# Substitutions in a minibinder against shikimate kinase

The target was shikimate kinase from Geovibrionaceae.

Target sequence: MKNIYLIGFMGTGKSSVGRLLAEDLGASYVDTDQMVIEKTGREITNIFEEDSEEDFRRLETEVLSEVVDKENLVVSTGGGIVVTMGNLEAMRQTGFVVTLIADANTILERISSDETCRPLLEVEEPFEEIKRLLFERASFYINAHHIVDTSDITPREAADCILEKLKEYNG

Starting binder sequence: MSDLVRMVREAVEEFNRILRDEAVFEEFLEELREHPEQLEEVLEAFEEQLEKAEELAEVSGMEYAEEFVELLEERIERLREEL

This is the structural model for those sequences.
């Protein structure tokens, strides 16, 4: 089975949907942010603060290159992975790419309960910053194989929708 | 597939630059004017991207997605002026 890549902003349900998909397909679940943490022994926020965003993006691409050489994975990706040159294309060439979206209010609500998202919440206008980032990334998010809005459906329903579309992709 | 069409359909980073940077879009138009036989297929490629953007806007109902649709519509209108 080719890999399934979940892209999209943080707070769109990539982890919960991805874990269900992996279970349904008998695949392994991986998270590129967790792979960076394991590779470096450092939290993502510390990499940003002590080194740079550029350093994080380089590490992110390194772990993605390891993933694309494998198969039978459901891959949850970092919210900004698509902006780095070549990453989206590598995912599209090696698997089925699904964008998870949610409205900005839903995203804000979900990330408010997640400590790893604290830097985004510390800006003056978090809702407007979420909208700005979504606009900046829209060209990448529309260039997946499928888009799922998770705002008003359960992770189970989202996973079922993706499974149906996967049959068409493999068809 | 021509290089111009590939930029729109497949090279998402280049497509993004064309959309968001006026100077890059003008360079793209100048190249297209030298290859007018490609205009119909380039328009089709942009319209394919617009359909995807319209799906995003419909699914999300969000202002940013509607703004992105408007950006694509503006670029398409300028391409149609080359007919």

All structures and outcomes here were computed, with predictions rather than assays deciding each comparison.

## Binder helices 2 and 5 and the loop at position 62

Trial 1 introduced E13L, F15L, N16F and F68Y into the starting binder, the first working design. Binder Glu13 had contacted target Met85, Gly86 and Phe140, while Phe15, Asn16 and Phe68 converged on target Ser139, which Asn16 hydrogen-bonded. The variant showed far poorer predicted binding. It docked differently, with Leu13 against target Asp149 and Phe16 near target Ile101. Losing the Asn16 hydrogen bond may have contributed, but no substitution could be singled out.

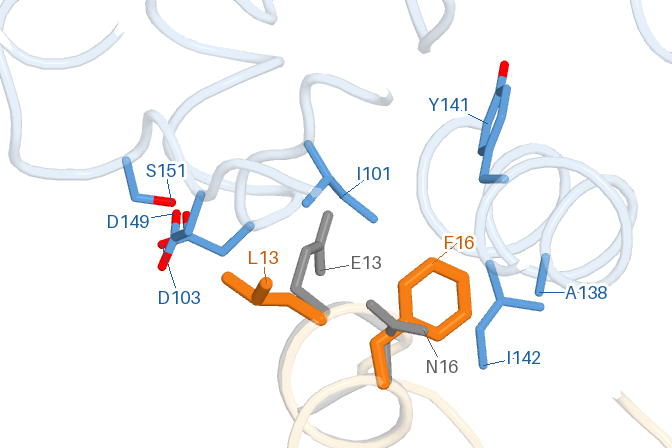
N16F and E13L near target Ile101, Ala138, Ile142 and Asp149, with the old binder overlaid on the variant, old side chains gray, new ones orange and target residues blue. The close-ups each come from a single predicted structure, whose polar contacts are dashed; the description keeps to bonds found in a majority of the models.

Trial 2 made M62E in a binder loop, where methionine had rested against target Ala102 and Asp103. Predicted affinity was higher, and the variant became the working design. Glu62 hydrogen-bonded to the backbone of target Ala104. That bond apparently outweighed both the nearby negative charge of Asp103 and a lost salt bridge between binder Glu63 and target Lys131.

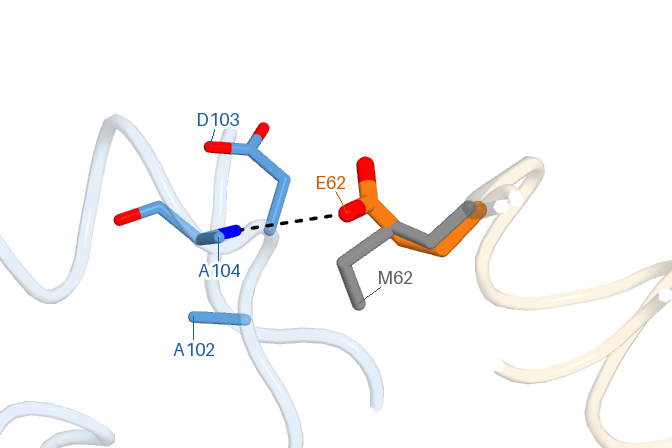
M62E beside target Ala102, Asp103 and Ala104.

Trial 3 tested F15Y in binder helix 2, where phenylalanine had leaned on target Ser139. The modelled complex was much looser than with the working design. Tyr15 made no lasting target contact, and binder Arg20 lost a hydrogen bond to the backbone of target Glu136. The added hydroxyl may have been hard to accommodate, unsettling the helix.

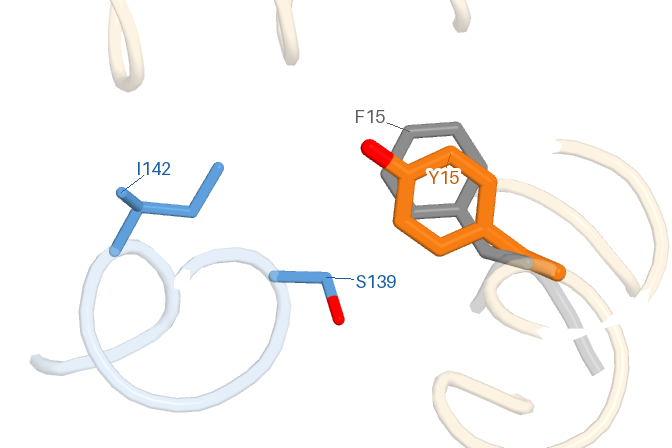
F15Y near target Ser139 and Ile142.

Trial 4 paired A11S with Y64W. Binder Ala11 had no persistent target contact, and Tyr64, in helix 5, lay against target Leu134 and Phe135. The variant showed better predicted binding, and both substitutions were kept. Ser11 only grazed target Met85, while Trp64 retained the tyrosine's partners. Binder Val12 reached target Ser139 as Phe15 left it, and Val59 reached target Asp149. The larger ring plausibly covered the hydrophobic patch better, although its effect was not isolated.

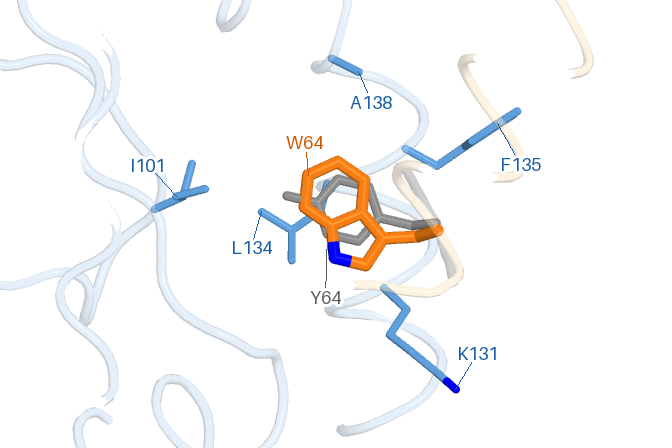
Y64W among target Lys131, Leu134, Phe135 and Ala138.

## The face around target Phe135, Ser139 and Phe140

Trial 5 combined E13M, L19Y, L56Y and F68V. Binder Glu13 sat by target Met85, and Leu19 brushed Ser139. Binder Leu56 nestled against target Ile101, Ile142 and Ile147, and Phe68 spanned Phe135, Ala138, Ser139 and Ile142. Computed affinity fell far below that of the working design. No reliable binding arrangement emerged, so new contacts could not be read. Enlarging one hydrophobic anchor while shrinking another may have spoiled the fit.

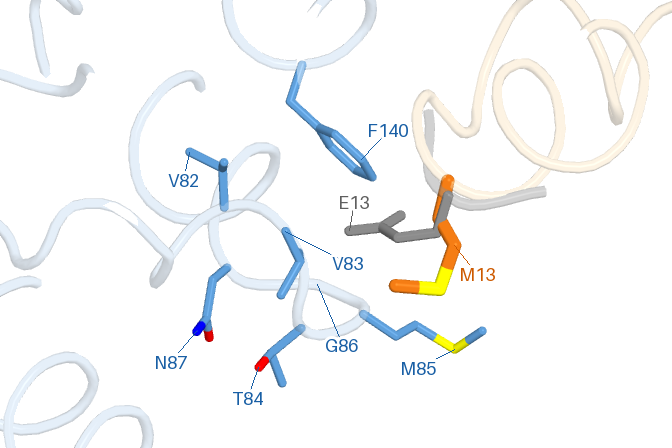
E13M near target Met85, Gly86 and Phe140.

Trial 6 made R20Y and F68Y. Binder Arg20 had hydrogen-bonded to the backbone of target Phe135 and Glu136, and Phe68 still lay between target Phe135 and Ile142. The complex was predicted to be much looser. Tyr20 kept only the Phe135 hydrogen bond, while Tyr68 preserved its packing and added a bond to target Ser139. These contacts did not explain so large a drop, though burying a hydroxyl can cost more than its hydrogen bond repays.

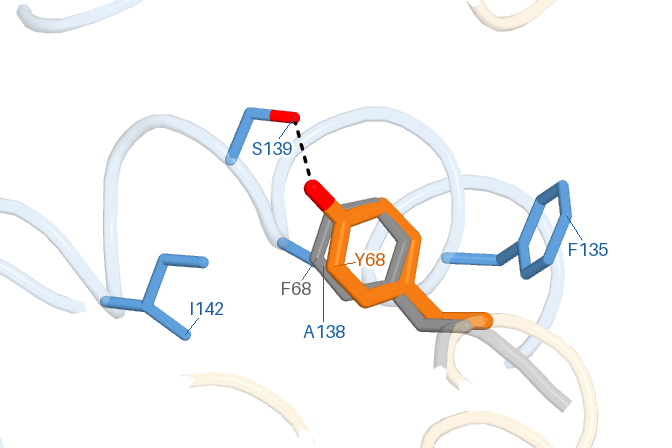
F68Y against target Phe135, Ala138, Ser139 and Ile142.

Trial 7 introduced V12Y and E13N. Binder Val12 had touched target Ser139, Phe140 and Asn143, and Glu13 had hydrogen-bonded to the backbone of target Gly86. The variant showed essentially unchanged predicted binding and was set aside. Tyr12 extended to target Leu88, Glu89 and Arg92, hydrogen-bonding to the last two, and Asn13 bonded to the backbone of target Val83. The new bonds may simply have replaced bonds to water.

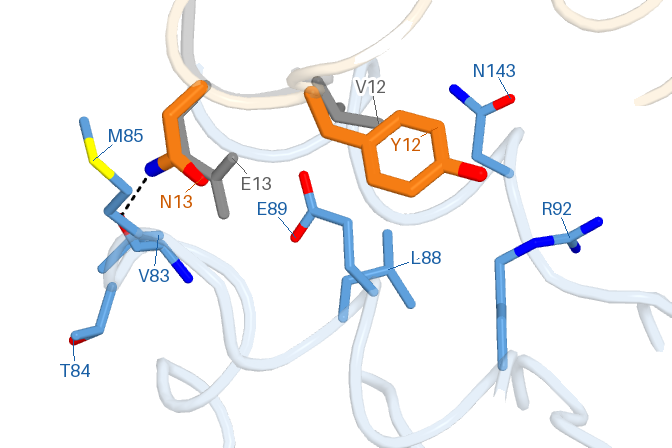
V12Y and E13N near target Val83, Met85, Leu88, Glu89 and Arg92.

Trial 8 combined E13S, Q49S, V59D and F68L. Binder Glu13 and Phe68 had their earlier partners, while in helix 4 Gln49 hydrogen-bonded to target Asn143 and Val59 touched target Asp149. Predicted affinity was much lower. Leu68 no longer reached target Phe135, Asp59 hardly met Asp149, and both Ser49 and binder Lys52 lacked bonds to Asn143. Thinner packing, lost hydrogen bonds and repulsion between the aspartates could all have contributed.

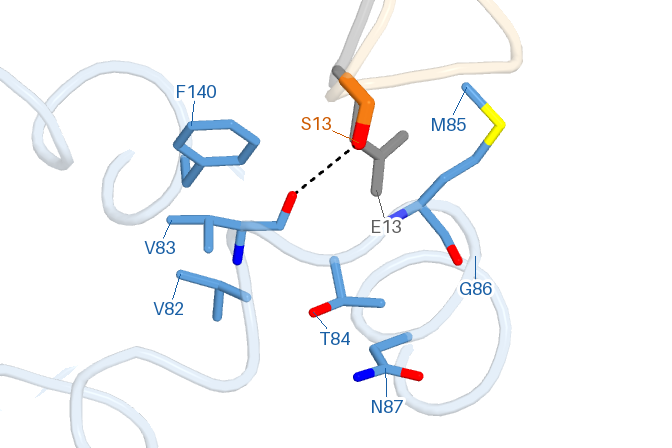
E13S near target Met85, Gly86 and Phe140.

Trial 9 made W64E and E67D in binder helix 5. Both original residues had rested on target Phe135, and Trp64 also covered Leu134. The modelled complex was far looser. Glu64 contacted target Lys131 and Phe135 but left Leu134, while Asp67 stayed on Phe135. A carboxylate was probably a poor replacement for an aromatic ring on this patch, and aspartate may also have destabilized the helix.

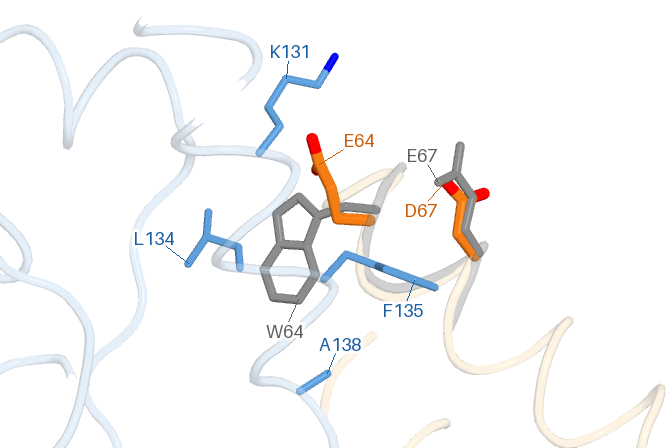
W64E and E67D near target Lys131, Leu134 and Phe135.

## Binder helix 2 and its surroundings

Trial 10 tested E13Y alone, replacing the glutamate that contacted target Met85, Gly86 and Phe140. The variant showed about the same predicted binding and was not adopted. Tyr13 touched only Met85, while the backbone of binder Val12 gained a hydrogen bond to target Glu89. The glutamate's bond to Gly86 therefore seemed replaceable.

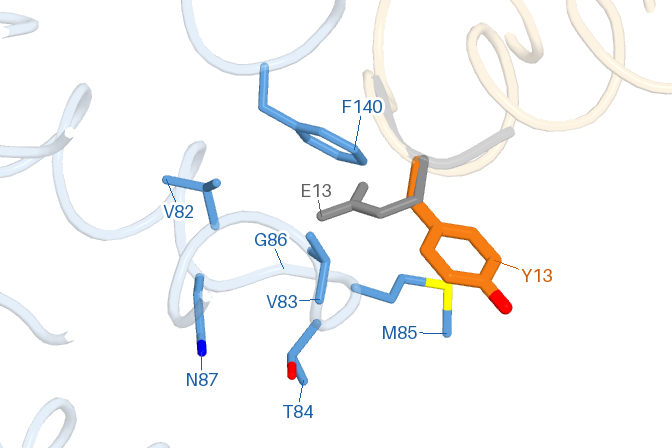
E13Y near target Met85, Gly86 and Phe140.

Trial 11 made V12A, trimming the valine that met target Ser139, Phe140 and Asn143. Predicted affinity was lower than for the working design. Ala12 retained only Phe140, although binder Phe15 returned to target Ser139. In this setting, the lost packing was apparently not made up.

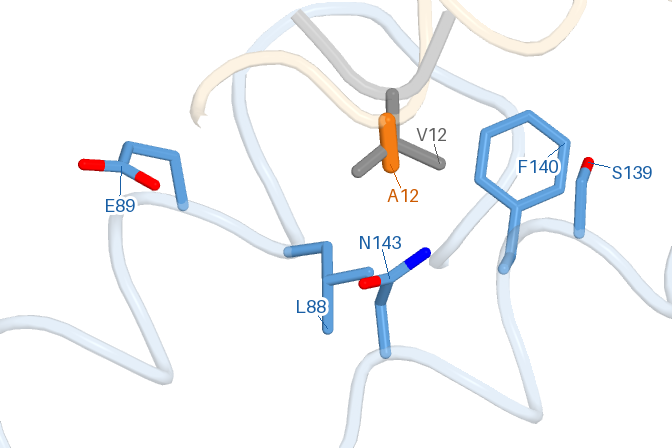
V12A near target Ser139, Phe140 and Asn143.

Trial 12 placed A23E in binder helix 3, where alanine had no regular target partner. The complex was predicted to be about as tight as before, and the working design stayed. Glu23 also remained clear of the target, which probably explained the indifference.

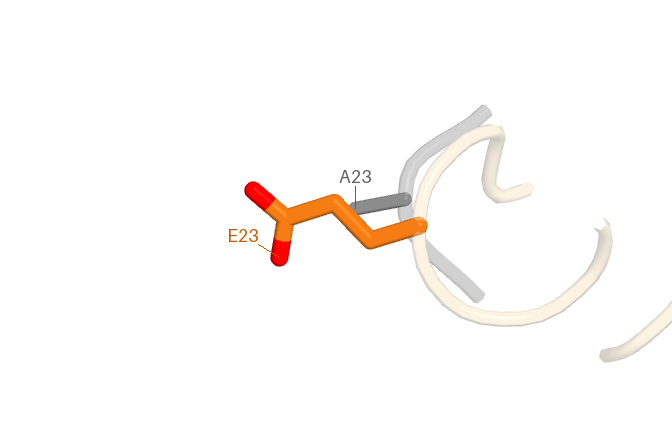
A23E, with no target residue close enough to be drawn.

Trial 13 combined V12A, E13Y, E14H and R20N. Binder Val12 and Glu13 shared target Phe140, Glu14 had no stable target contact, and Arg20 bonded to the backbone of target Phe135 and Glu136. The variant showed better predicted binding and became the working design.

Ala12 touched target Phe140 and bonded through its backbone to Glu89. Tyr13 lay on target Met85, which His14 skimmed, and Asn20 kept the Glu136 bond. Binder Asn16 also bonded to that backbone, Phe15 regained target Ser139, and Leu71 reached target Phe135. Since V12A alone had been unfavorable and E13Y neutral, the gain probably required the other substitutions or their combination, perhaps by reseating helix 2.

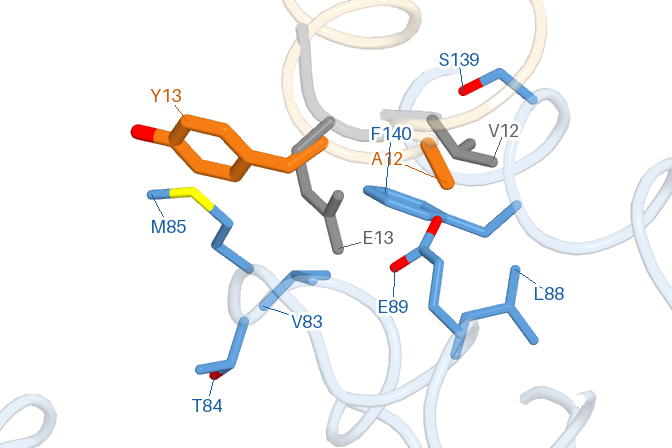
E13Y and V12A near target Met85, Glu89 and Phe140.

## Contacts near target Phe135 and Glu89

Trial 14 reversed a charge with E67R, where binder Glu67 had lain against target Phe135. Predicted affinity was similar, and glutamate was retained. Arg67 touched the same ring, suggesting that the contact relied on the side chain's carbon stem more than its charge.

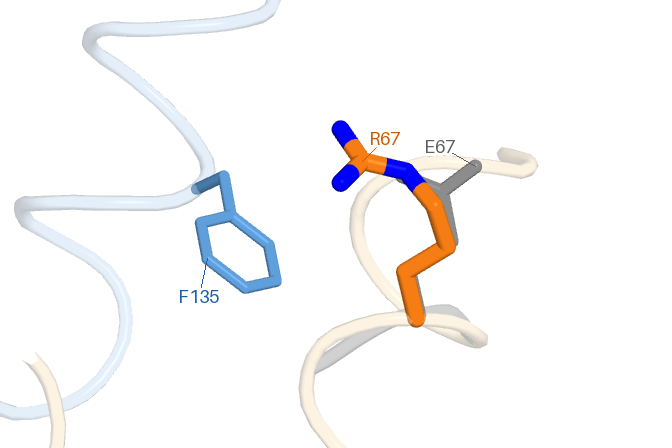
E67R beside target Phe135.

Trial 15 tested A12Y, replacing the alanine that contacted target Glu89 and Phe140. The modelled complex was about as tight as before, so alanine stayed. Tyr12 added packing with target Leu88, Arg92 and Asn143 and a hydrogen bond to Arg92. As in trial 7, a broader footprint here brought no predicted gain, for reasons the contacts did not reveal.

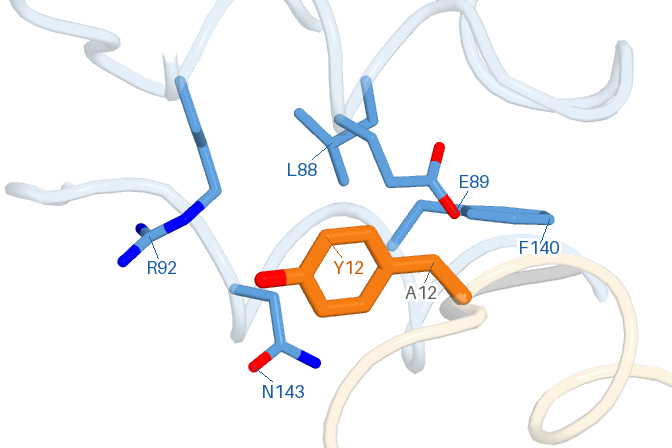
A12Y among target Leu88, Glu89, Arg92, Phe140 and Asn143.

Trial 16 combined A12S, F15M, N16L and L71I. Binder Ala12 had touched target Phe140, Phe15 had touched Ser139, and Leu71 had touched Phe135. Binder Asn16 had hydrogen-bonded to target Ser139 and the Glu136 backbone. The variant showed far poorer predicted binding, and no dependable placement on the target was found. Leucine could not make the asparagine's side-chain hydrogen bonds, a plausible cause that could not be separated from the other substitutions.

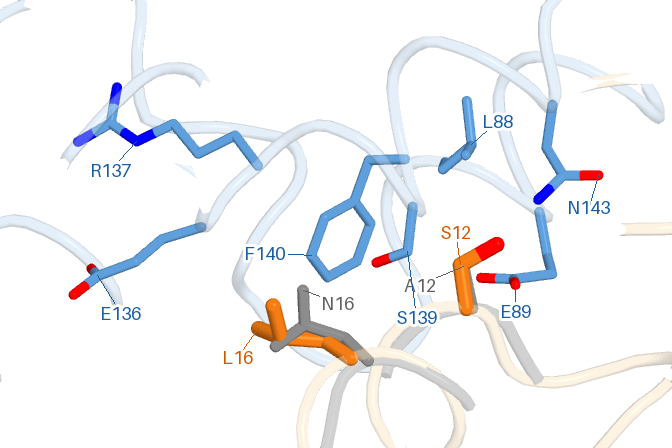
A12S and N16L near target Glu89, Glu136, Ser139 and Phe140.

Trial 17 made N20Y, replacing the asparagine bonded to the backbone of target Glu136. Computed affinity was similar, and asparagine was kept. Tyr20 bonded to the backbone of target Phe135 instead and lay against both residues. This tolerance pointed toward F68Y as the liability in trial 6, although the surrounding sequence had since changed.

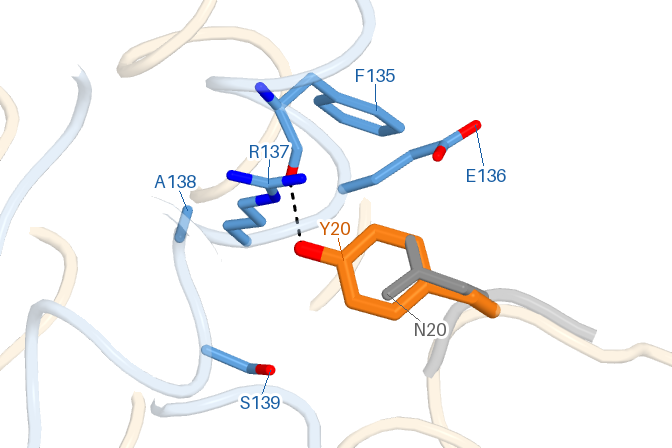
N20Y beside target Phe135 and Glu136.

Trial 18 tested E10K in binder helix 1, where glutamate had only brushed target Glu89. The complex was predicted to be no different in tightness, and the substitution was dropped. Lys10 was just as marginal, probably too distant for its opposite charge to help.

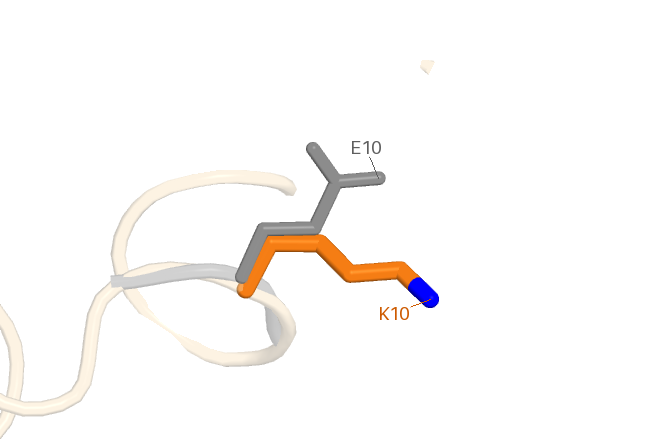
E10K, with no target residue close enough to be drawn.

## The interface as a whole

The best design came from trial 13 and carried A11S, V12A, E13Y, E14H, R20N, M62E and Y64W. Its interface was modelled with confidence, and its predicted binding was far better than that of the starting binder.

Final binder sequence: MSDLVRMVRESAYHFNRILNDEAVFEEFLEELREHPEQLEEVLEAFEEQLEKAEELAEVSGEEWAEEFVELLEERIERLREEL

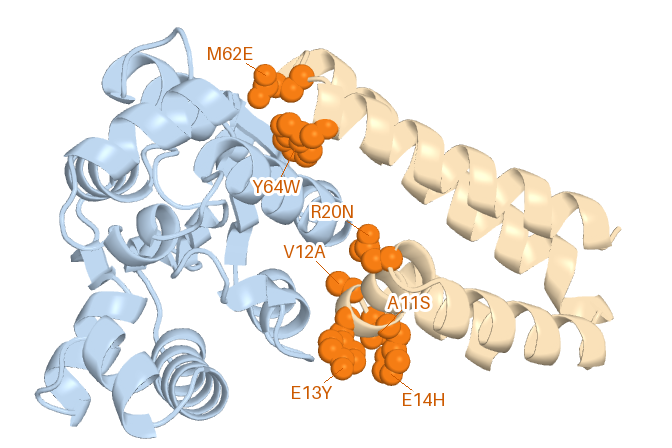
The whole final complex, with the target pale blue, the binder pale orange and side chains that differ from the start as orange spheres.

The predictions favored hydrophobic coverage of target Leu134, Phe135, Ile142 and their neighbors, supplied by binder Trp64, Phe68 and Leu71, with Leu56 against target Ile101, Ile142 and Ile147. Phenylalanine was preferred to tyrosine at binder position 15. Every variant that replaced Phe68 fared much worse, although it was never changed alone.

Around that packing, the favored design placed polar side chains against specific partners. Binder Asn16 bonded to target Ser139, Asn16 and Asn20 to the Glu136 backbone, and Gln49 and Lys52 to Asn143. Of the polar contacts, binder Glu62 at the target Ala104 backbone had the clearest support, since that substitution helped on its own.

Binder positions 10, 13, 20, 23 and 67 tolerated quite different side chains, and the size preferred at position 12 depended on its surroundings. The predictions argued against adding hydroxyls to Phe15 or Phe68, replacing Asn16 with a hydrophobic residue, or putting an acid at position 64, though only F15Y among these was tested in isolation.